Fitting a nanobody to a LysR family regulator from Psychrobacter

The target was a LysR family transcriptional regulator from Psychrobacter, possibly a single domain of it: MLDELIKIDIKTLRSFMAIVECQGVTAAQSRLNVTTSVISGHLTHLEDRLGMTLCHRGRAGFKLTEDGAAVYEACLSFTEAVASFQHQLHYIRQLDSVRGGHIRLCLIDQMPTLFL

The starting binder was a nanobody of 126 residues: QVQLVESGGGPVEAGGSLRLSCAASGRNIDLYGVAWFRQAPGKEREFLSVLDWSDGSTSIADSVKGRFTMSRDPAKITVYLQMNGLKPEDTAVYYCAALLKNVDRDNYDAKIFRDWGQGTQVTVSS

Modelled complex:
């Protein structure tokens, strides 16, 4: 599983999500602070890797394909899982700071009278 | 993705009115259309209406046009289905559902919707 994640180019996912959320490549440019050619290249790379067409540009502007809609929903689930993981790591770091600071020194040195 | 909760169903006499509510929550609601469906006993889910969350525009199925209207309250993140002139044939479980807007689609088949509420029963007595 993690080896497969290492092969995913996160930049291409990030660009695709921005294209969807901003409703177009040009609109995503300011959010991502890169050129439209970079964003289009990321979209092309992602489409090539997935073997899918994710969106169209036509006379009416930006539209997703059904595959594009499904991939975007998968991206939302992935980012929520990553956010949950990052929150768990952040919580662990706060506990380590508390244990390594005043509480840990007090508990380890003196807590034989209570827990240690 | 979008979480949806329907309310406001119940018994009503023929010719009466009822307003259903669908409270929505989730990321990027502005990217979504919110739709109403209904399912009568032994039948498939029937599309009734869709509202584009970003601008509040609606499209109503011909079968209920003139009797049902759809609206939203952006402050409560809620859509409504106002049902007037209710008939016994309107008896069904009513569902709200969400889909990404701005997708190249042929129709509003129920199978393209990924986020569904639990449903609310409407029973119209004669």
């Amino acid at each position: 599983m993690l080896d497969e994640l290492i092969k995913i180019d996160i930049k291409t996912l990030r660009s695709f999500m921005a294209i969807v959320e901003c409703q177009g490549v040009t609109a995503a440019q300011s959010r991502l602070n890169v050129t439209t050619s970079v964003i289009s290249g990321h979209l092309t790379h992602l489409e090539d890797r997935l073997g899918m067409t994710l969106c169209h540009r036509g006379r009416a502007g930006f539209k997703l394909t059904e595959d594009g809609a499904a991939v975007y929903e998968a991206c939302l689930s992935f980012t929520e899982a990553v956010a949950s993981f990052q929150h768990q790591l952040h919580y662990i770091r706060q506990l380590d700071s508390v244990r390594g600071g005043h509480i840990r020194l007090c508990l380890i040195d003196q807590m034989p009278t209570l827990f240690l | 993705q979008v979480q949806l909760v329907e309310s406001g169903g119940g018994p009503v006499e023929a010719g009466g009115s009822l307003r259903l509510s669908c409270a929505a929550s989730g990321r990027n609601i502005d990217l979504y259309g919110v739709a109403w469906f209904r399912q009568a006993p032994g039948k498939e889910r029937e599309f009734l209406s869709v509202l584009d969350w970003s601008d509040g525009s609606t499209s109503i199925a011909d079968s209920v046009k003139g009797r049902f209207t759809m609206s939203r309250d952006p402050a409560k993140i809620t859509v409504y289905l106002q049902m007037n002139g209710l008939k016994p044939e309107d008896t069904a479980v009513y569902y709200c559902a969400a889909l990404l807007k701005n997708v190249d689609r042929d129709n509003y088949d129920a199978k393209i919707f990924r986020d569904w509420g639990q449903g609310t029963q409407v029973t119209v007595s004669s």

The site on the target combined helix residues (Val20, Glu21, Glu66, Ala69, Ala70, Tyr72, Glu73, Leu76, Ser77 and Glu80), a strand from Phe62 to Leu64, and the loop residues Gln23 and Thr65. The nanobody initially met this surface with two of its binding loops, CDR1 and CDR3. Numbering runs sequentially along each chain and follows no antibody scheme.

All structures were computed, and each outcome reflects how a structure prediction model rated that variant's interface, with nothing measured.

Trial 1. Leu100Ile/Asp104Tyr changed two CDR3 residues of the starting design. Leu100 had rested against the target's Ala69, Tyr72 and Glu73, while Asp104 shared a backbone hydrogen bond with target Leu64. The modelled interface deteriorated sharply, and the nanobody could no longer be placed with confidence. Isoleucine branches closer to the backbone and may have fitted the helix poorly, but either change could have been responsible.

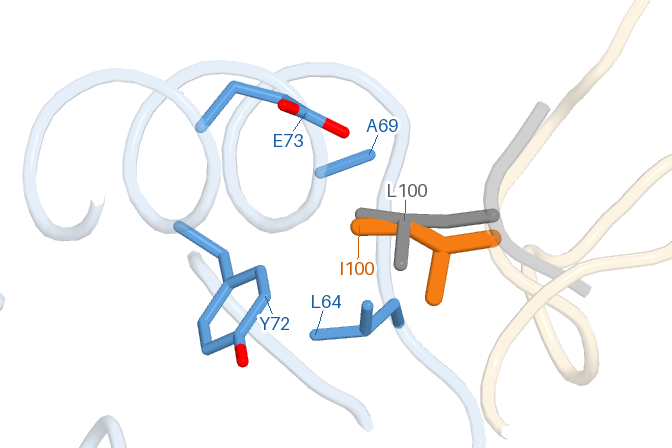
Leu100Ile near target Leu64, Ala69, Tyr72 and Glu73, with the old side chain in gray, the new one in orange and target residues in blue. These views use one predicted model apiece and draw its polar contacts as dashes; the description keeps to bonds found in a majority of the models.

Trial 2. Asp115Tyr replaced a CDR3 aspartate whose negative charge lay close to that of the target's Glu73. The modelled interface improved, making this the best design so far. Tyr115 lay against Glu73 and hydrogen-bonded to it, although binder Arg27 lost its hydrogen bond to target Thr79. The gain probably came from exchanging charge repulsion for a neutral hydrogen bond donor.

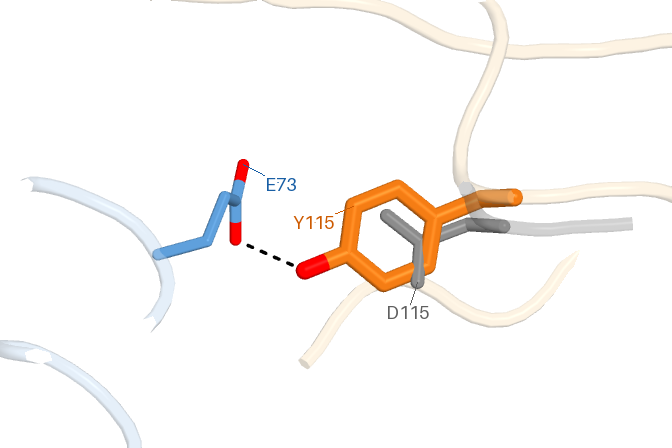
Asp115Tyr beside the target's Glu73.

Trial 3. Asp104Glu lengthened a CDR3 residue that now touched target Lys63 as well as bonding to the backbone of Leu64. Predicted binding was essentially unchanged, and the aspartate stayed. Glutamate made the same contacts, plausibly because it kept the charge and a backbone bond depends little on side chain length.

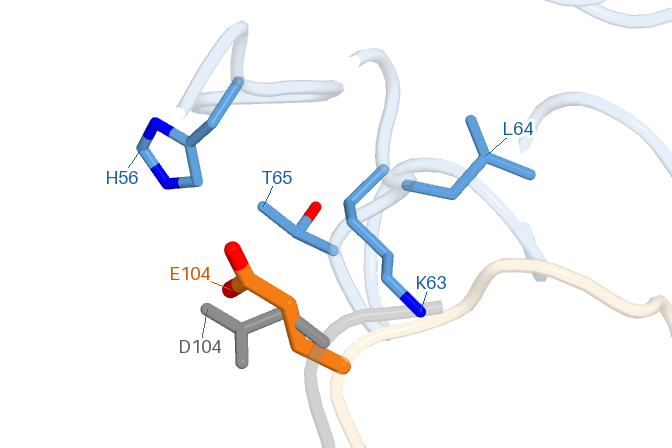
Asp104Glu with target His56, Lys63, Leu64 and Thr65.

Trial 4. Gly33Ala/Val34Phe/Lys101Ala altered two residues in CDR1 and one in CDR3, none in steady contact with the target. This variant was expected to be a stronger binder, and all three changes were carried forward. The new residues made no lasting contact either, but binder Asn102 now leaned on target Lys63. The loops may have settled into a more suitable shape, though the contacts neither establish that nor single out one change.

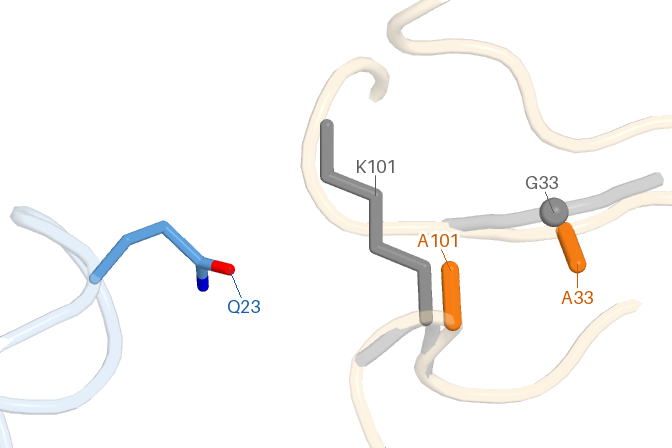
Lys101Ala and Gly33Ala, shown with target Gln23.

Trial 5. Leu31Tyr put an aromatic ring in CDR1, where leucine had nestled against the target's Glu21 and Gln23. The result was a much weaker predicted binder. Tyr31 touched Glu21 but no longer Gln23, and binder Asn102 also lost its hydrogen bond to Gln23. The bulkier side chain probably disturbed a spot where both loops met the same target residue.

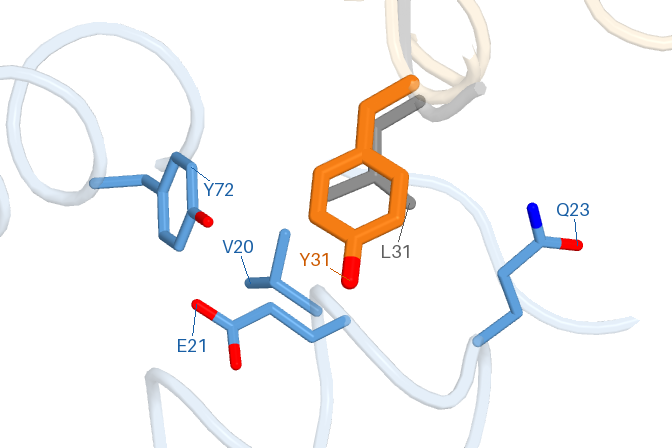
Leu31Tyr among target Val20, Glu21, Gln23 and Tyr72.

Trial 6. Asp52Arg/Arg114Tyr changed a CDR2 aspartate with no consistent target contact and a CDR3 arginine that lay against target Glu73 in a salt bridge. The modelled interface improved, and both changes joined the best design so far. Tyr114 still touched Glu73, without the salt bridge, and Arg52 found no steady partner. Elsewhere, binder Asp104 gained a salt bridge to target Lys63 and lost its backbone bond to Leu64. These contacts do not reveal which change helped.

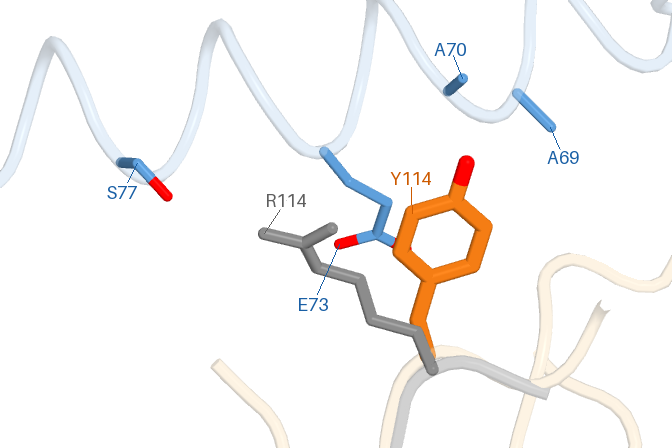
Arg114Tyr with target Ala69, Ala70, Glu73 and Ser77.

Trial 7. Leu31Tyr/Leu100Phe made two leucines aromatic, the first having touched target Glu21 and Gln23, the second Ala69 and Tyr72. Predicted binding fell steeply, and no reliable bound arrangement emerged. Leu31Tyr had already been damaging alone, so the phenylalanine's share could not be judged.

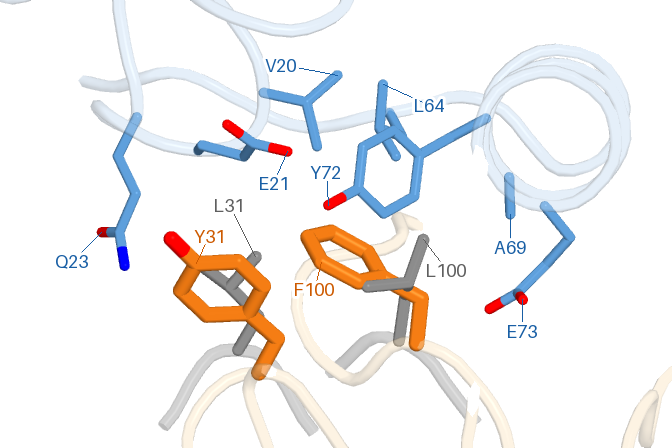
Leu100Phe and Leu31Tyr with target residues including Glu21, Gln23, Ala69 and Tyr72.

Trial 8. Tyr114Arg/Tyr115Asp restored the starting residues at two CDR3 positions. Both tyrosines had pressed against target Glu73, with Tyr115 also donating a hydrogen bond. The modelled interface deteriorated greatly. Arg114 still touched Glu73, but Asp115 brought a negative charge back beside it, the likely source of trouble. The binder's framework residue Gln1 also traded its hydrogen bond with target Glu80 for bonds to Glu73 and Ser77.

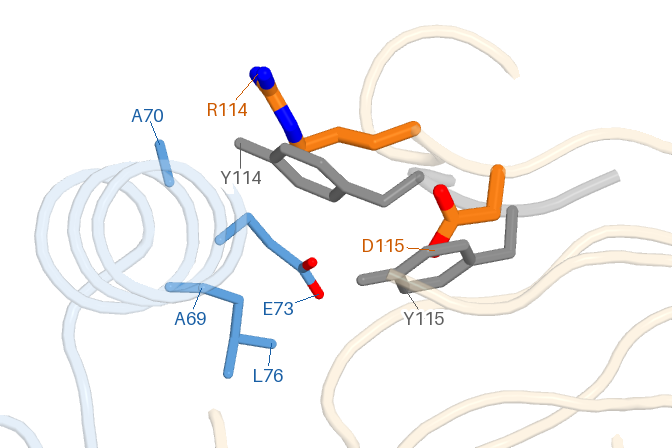
Tyr114Arg and Tyr115Asp near target Ala69, Ala70, Glu73 and Leu76.

Trial 9. Leu31Asn swapped the leucine lying on target Glu21 and Gln23 for a polar residue of similar size. A far weaker binder was predicted. Asn31 hydrogen-bonded to Gln23, and binder Asp104 regained its backbone bond to target Leu64. However, the leucine's packing was gone, and binder Asn102 lost its hold on Gln23 and its hydrogen bond to target Lys63. Together with the tyrosine result, this suggested that leucine's shape and nonpolar surface helped keep Asn102 and Gln23 together.

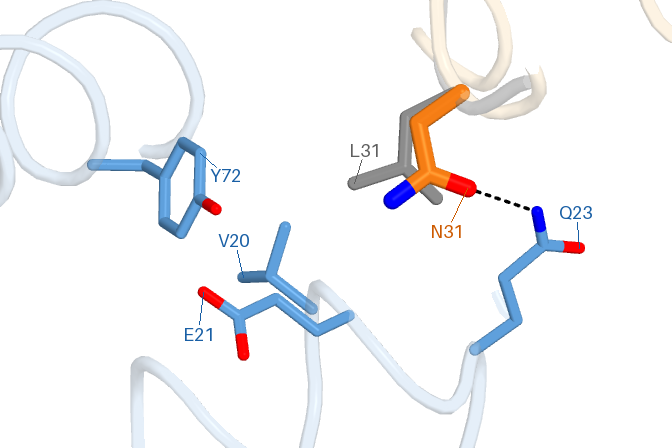
Leu31Asn among target Val20, Glu21, Gln23 and Tyr72.

Trial 10. Leu100Trp placed the largest side chain where CDR3 met the target's Ala69 and Tyr72. The modelled interface deteriorated severely, leaving the nanobody's position uncertain. Tryptophan was probably too bulky here. The earlier isoleucine and phenylalanine variants were also consistent with a spot sensitive to shape, although each carried a second change.

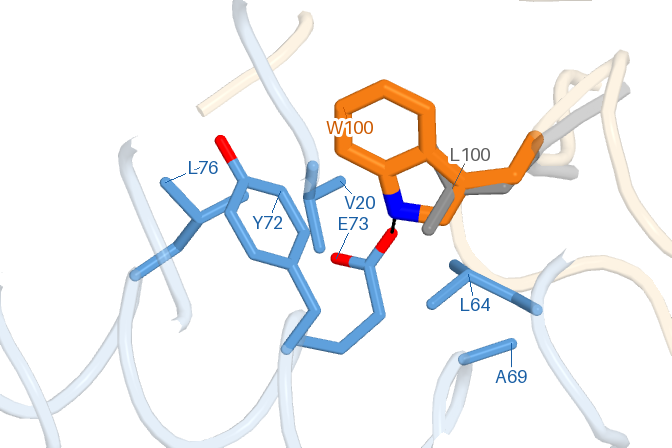
Leu100Trp with target Val20, Leu64, Ala69, Tyr72, Glu73 and Leu76.

Trial 11. Leu100Phe/Asn102Trp changed the leucine on target Ala69 and Tyr72 along with a nearby CDR3 asparagine. Asn102 had touched and hydrogen-bonded to target Gln23 and Lys63, bonded to the backbone of Phe62, and paired its own backbone with that of Leu64. This design was expected to bind much more weakly, and it yielded no trustworthy complex. Tryptophan seems unlikely to reproduce a small amide's bonding pattern, but the phenylalanine may also have contributed.

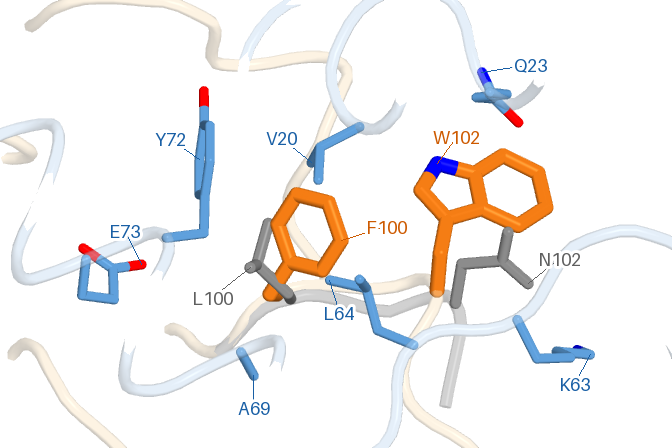
Asn102Trp and Leu100Phe with target residues including Gln23, Lys63, Leu64, Ala69 and Tyr72.

Trial 12. Asn102Ile/Asp104Glu/Tyr114Arg altered the asparagine linking target Gln23 to the strand, the aspartate paired with target Lys63, and a tyrosine on target Glu73. Predicted binding dropped a long way, with no dependable placement of the nanobody. Glu104 and Arg114 had each been compatible with a modelled complex earlier, so suspicion fell on isoleucine, whose side chain cannot hydrogen-bond. It was not tested alone, however.

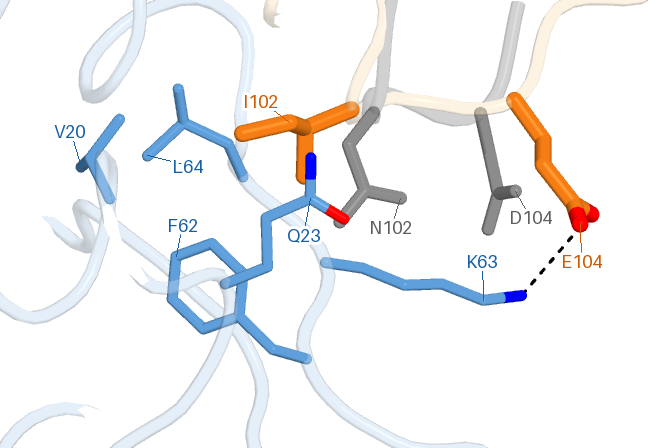
Asn102Ile and Asp104Glu beside target Val20, Gln23, Phe62, Lys63 and Leu64.

Trial 13. Tyr115Asp reverted only the CDR3 tyrosine that both touched and hydrogen-bonded to target Glu73. The modelled interface became far poorer. Two negative charges were neighbours again, and binder Gln1 moved its hydrogen bond from target Glu80 to Ser77. This mirror image of trial 2 supported the idea that repulsion and the loss of tyrosine's contacts were costly even with position 114 unchanged.

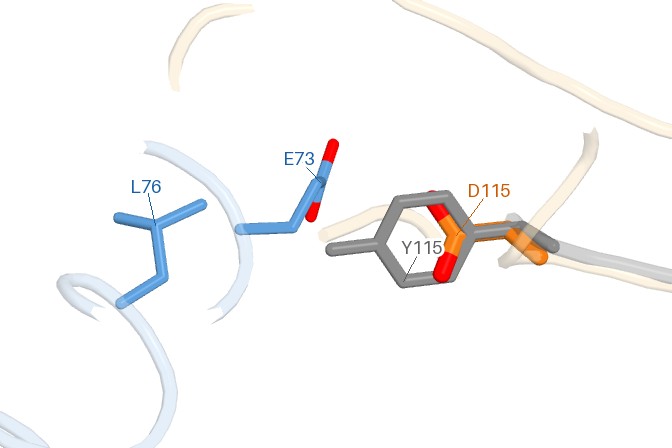
Tyr115Asp with target Glu73 and Leu76.

Trial 14. Asn102Phe/Tyr115Asp replaced the asparagine bonded to the target's Gln23 and strand, and the tyrosine bonded to its Glu73. The variant was expected to be a much weaker binder, and its contacts were too uncertain to read. Phenylalanine lacks asparagine's polar groups, but Tyr115Asp alone had already caused a large predicted loss, so this said little about position 102.

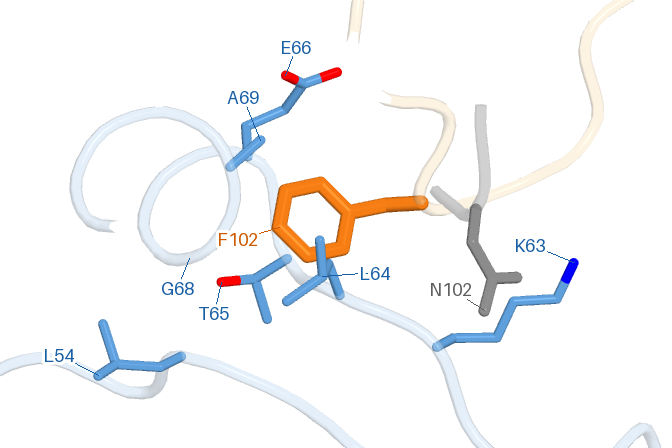
Asn102Phe, with the variant laid onto the earlier design's pose, near target residues including Lys63, Leu64, Thr65 and Glu66.

Trial 15. Tyr32Ser/Arg105Tyr changed two partners of target glutamates. In CDR1, Tyr32 had rested on Glu73 and hydrogen-bonded to it, while in CDR3, Arg105 formed a salt bridge with Glu66. The modelled interface deteriorated markedly, and no clear binding position remained. Serine was probably too short to stand in for tyrosine, and Tyr105 lacked a positive charge. Either loss could explain the result.

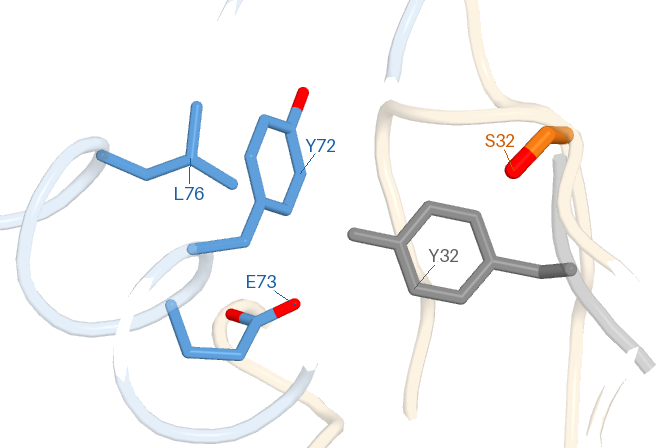
Tyr32Ser near target Tyr72, Glu73 and Leu76.

Trial 16. Tyr114Val exchanged a CDR3 ring lying on target Glu73 for a small branched side chain. The modelled interface held about level, and tyrosine was retained. Val114 still touched Glu73. Binder Asn102 and Asp104 lost their hydrogen bond and salt bridge, respectively, to target Lys63, while Asp104 recovered its backbone bond to Leu64. Position 114 apparently did not need an aromatic ring.

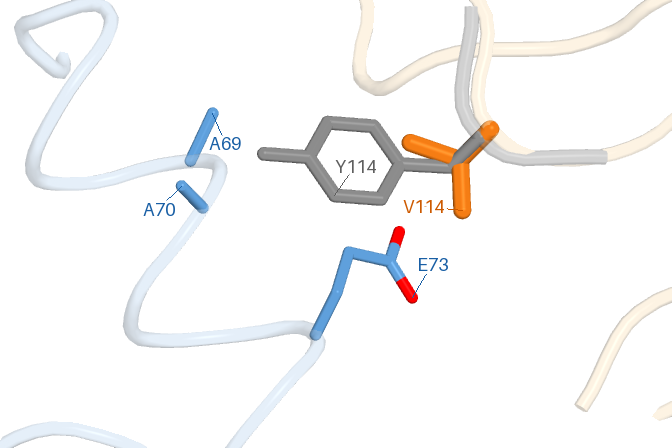
Tyr114Val with target Ala69, Ala70 and Glu73.

Trial 17. Tyr32Trp/Asn102Trp put tryptophan in place of the CDR1 tyrosine bonded to target Glu73 and the CDR3 asparagine bonded to the target's Gln23 and strand. Binding was predicted to be far weaker, and the model could not settle on a convincing complex. Both changes added bulk and removed the original hydrogen-bonding groups, so either or both may have spoiled the fit.

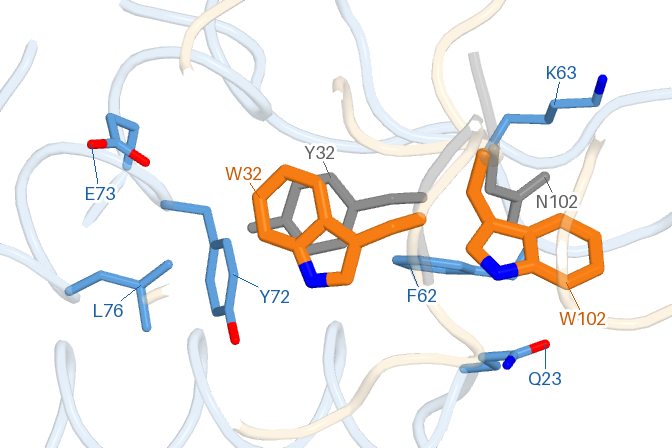
Asn102Trp and Tyr32Trp with target Gln23, Phe62, Lys63, Tyr72, Glu73 and Leu76.

The best design overall came from trial 6 and carried Gly33Ala/Val34Phe/Asp52Arg/Lys101Ala/Arg114Tyr/Asp115Tyr. Its interface was modelled with confidence, and it was expected to be a far stronger binder than the starting nanobody.

Its sequence was: QVQLVESGGGPVEAGGSLRLSCAASGRNIDLYAFAWFRQAPGKEREFLSVLRWSDGSTSIADSVKGRFTMSRDPAKITVYLQMNGLKPEDTAVYYCAALLANVDRDNYDAKIFYYWGQGTQVTVSS

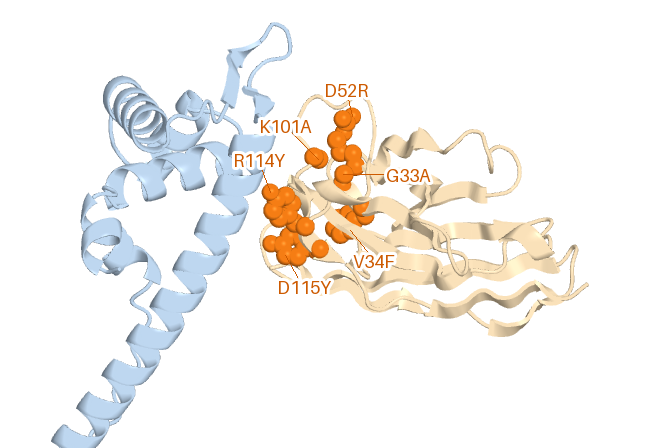
The final complex, with the target in pale blue, the binder in pale orange and the side chains that differ from the start as orange spheres.

For this target, the predictions favor a binder that complements the exposed glutamates. Tyrosines at binder positions 32 and 115 offer packing and hydrogen bonds to target Glu73, and Arg105 supplies a countercharge for target Glu66. The evidence is clearest at position 115, where aspartate should be avoided, whereas positions 32 and 105 were only changed in combinations.

The predictions also favor leucine at binder position 31, against target Glu21 and Gln23, and at position 100, against target Ala69 and Tyr72. A larger aromatic residue fared badly at each, as did polar asparagine at 31. Binder position 102 appears to need a small polar side chain, asparagine here, to link target Gln23 with the Phe62 to Leu64 strand. Every variant with a bulky or nonpolar residue there did poorly, though always alongside other changes.

There is more freedom at binder position 104, where aspartate and glutamate performed alike beside target Lys63, and at 114, where valine matched tyrosine. Loop residues outside the contact surface may also be worth varying, provided the two leucines, the asparagine and the partners of the target's glutamates stay in place.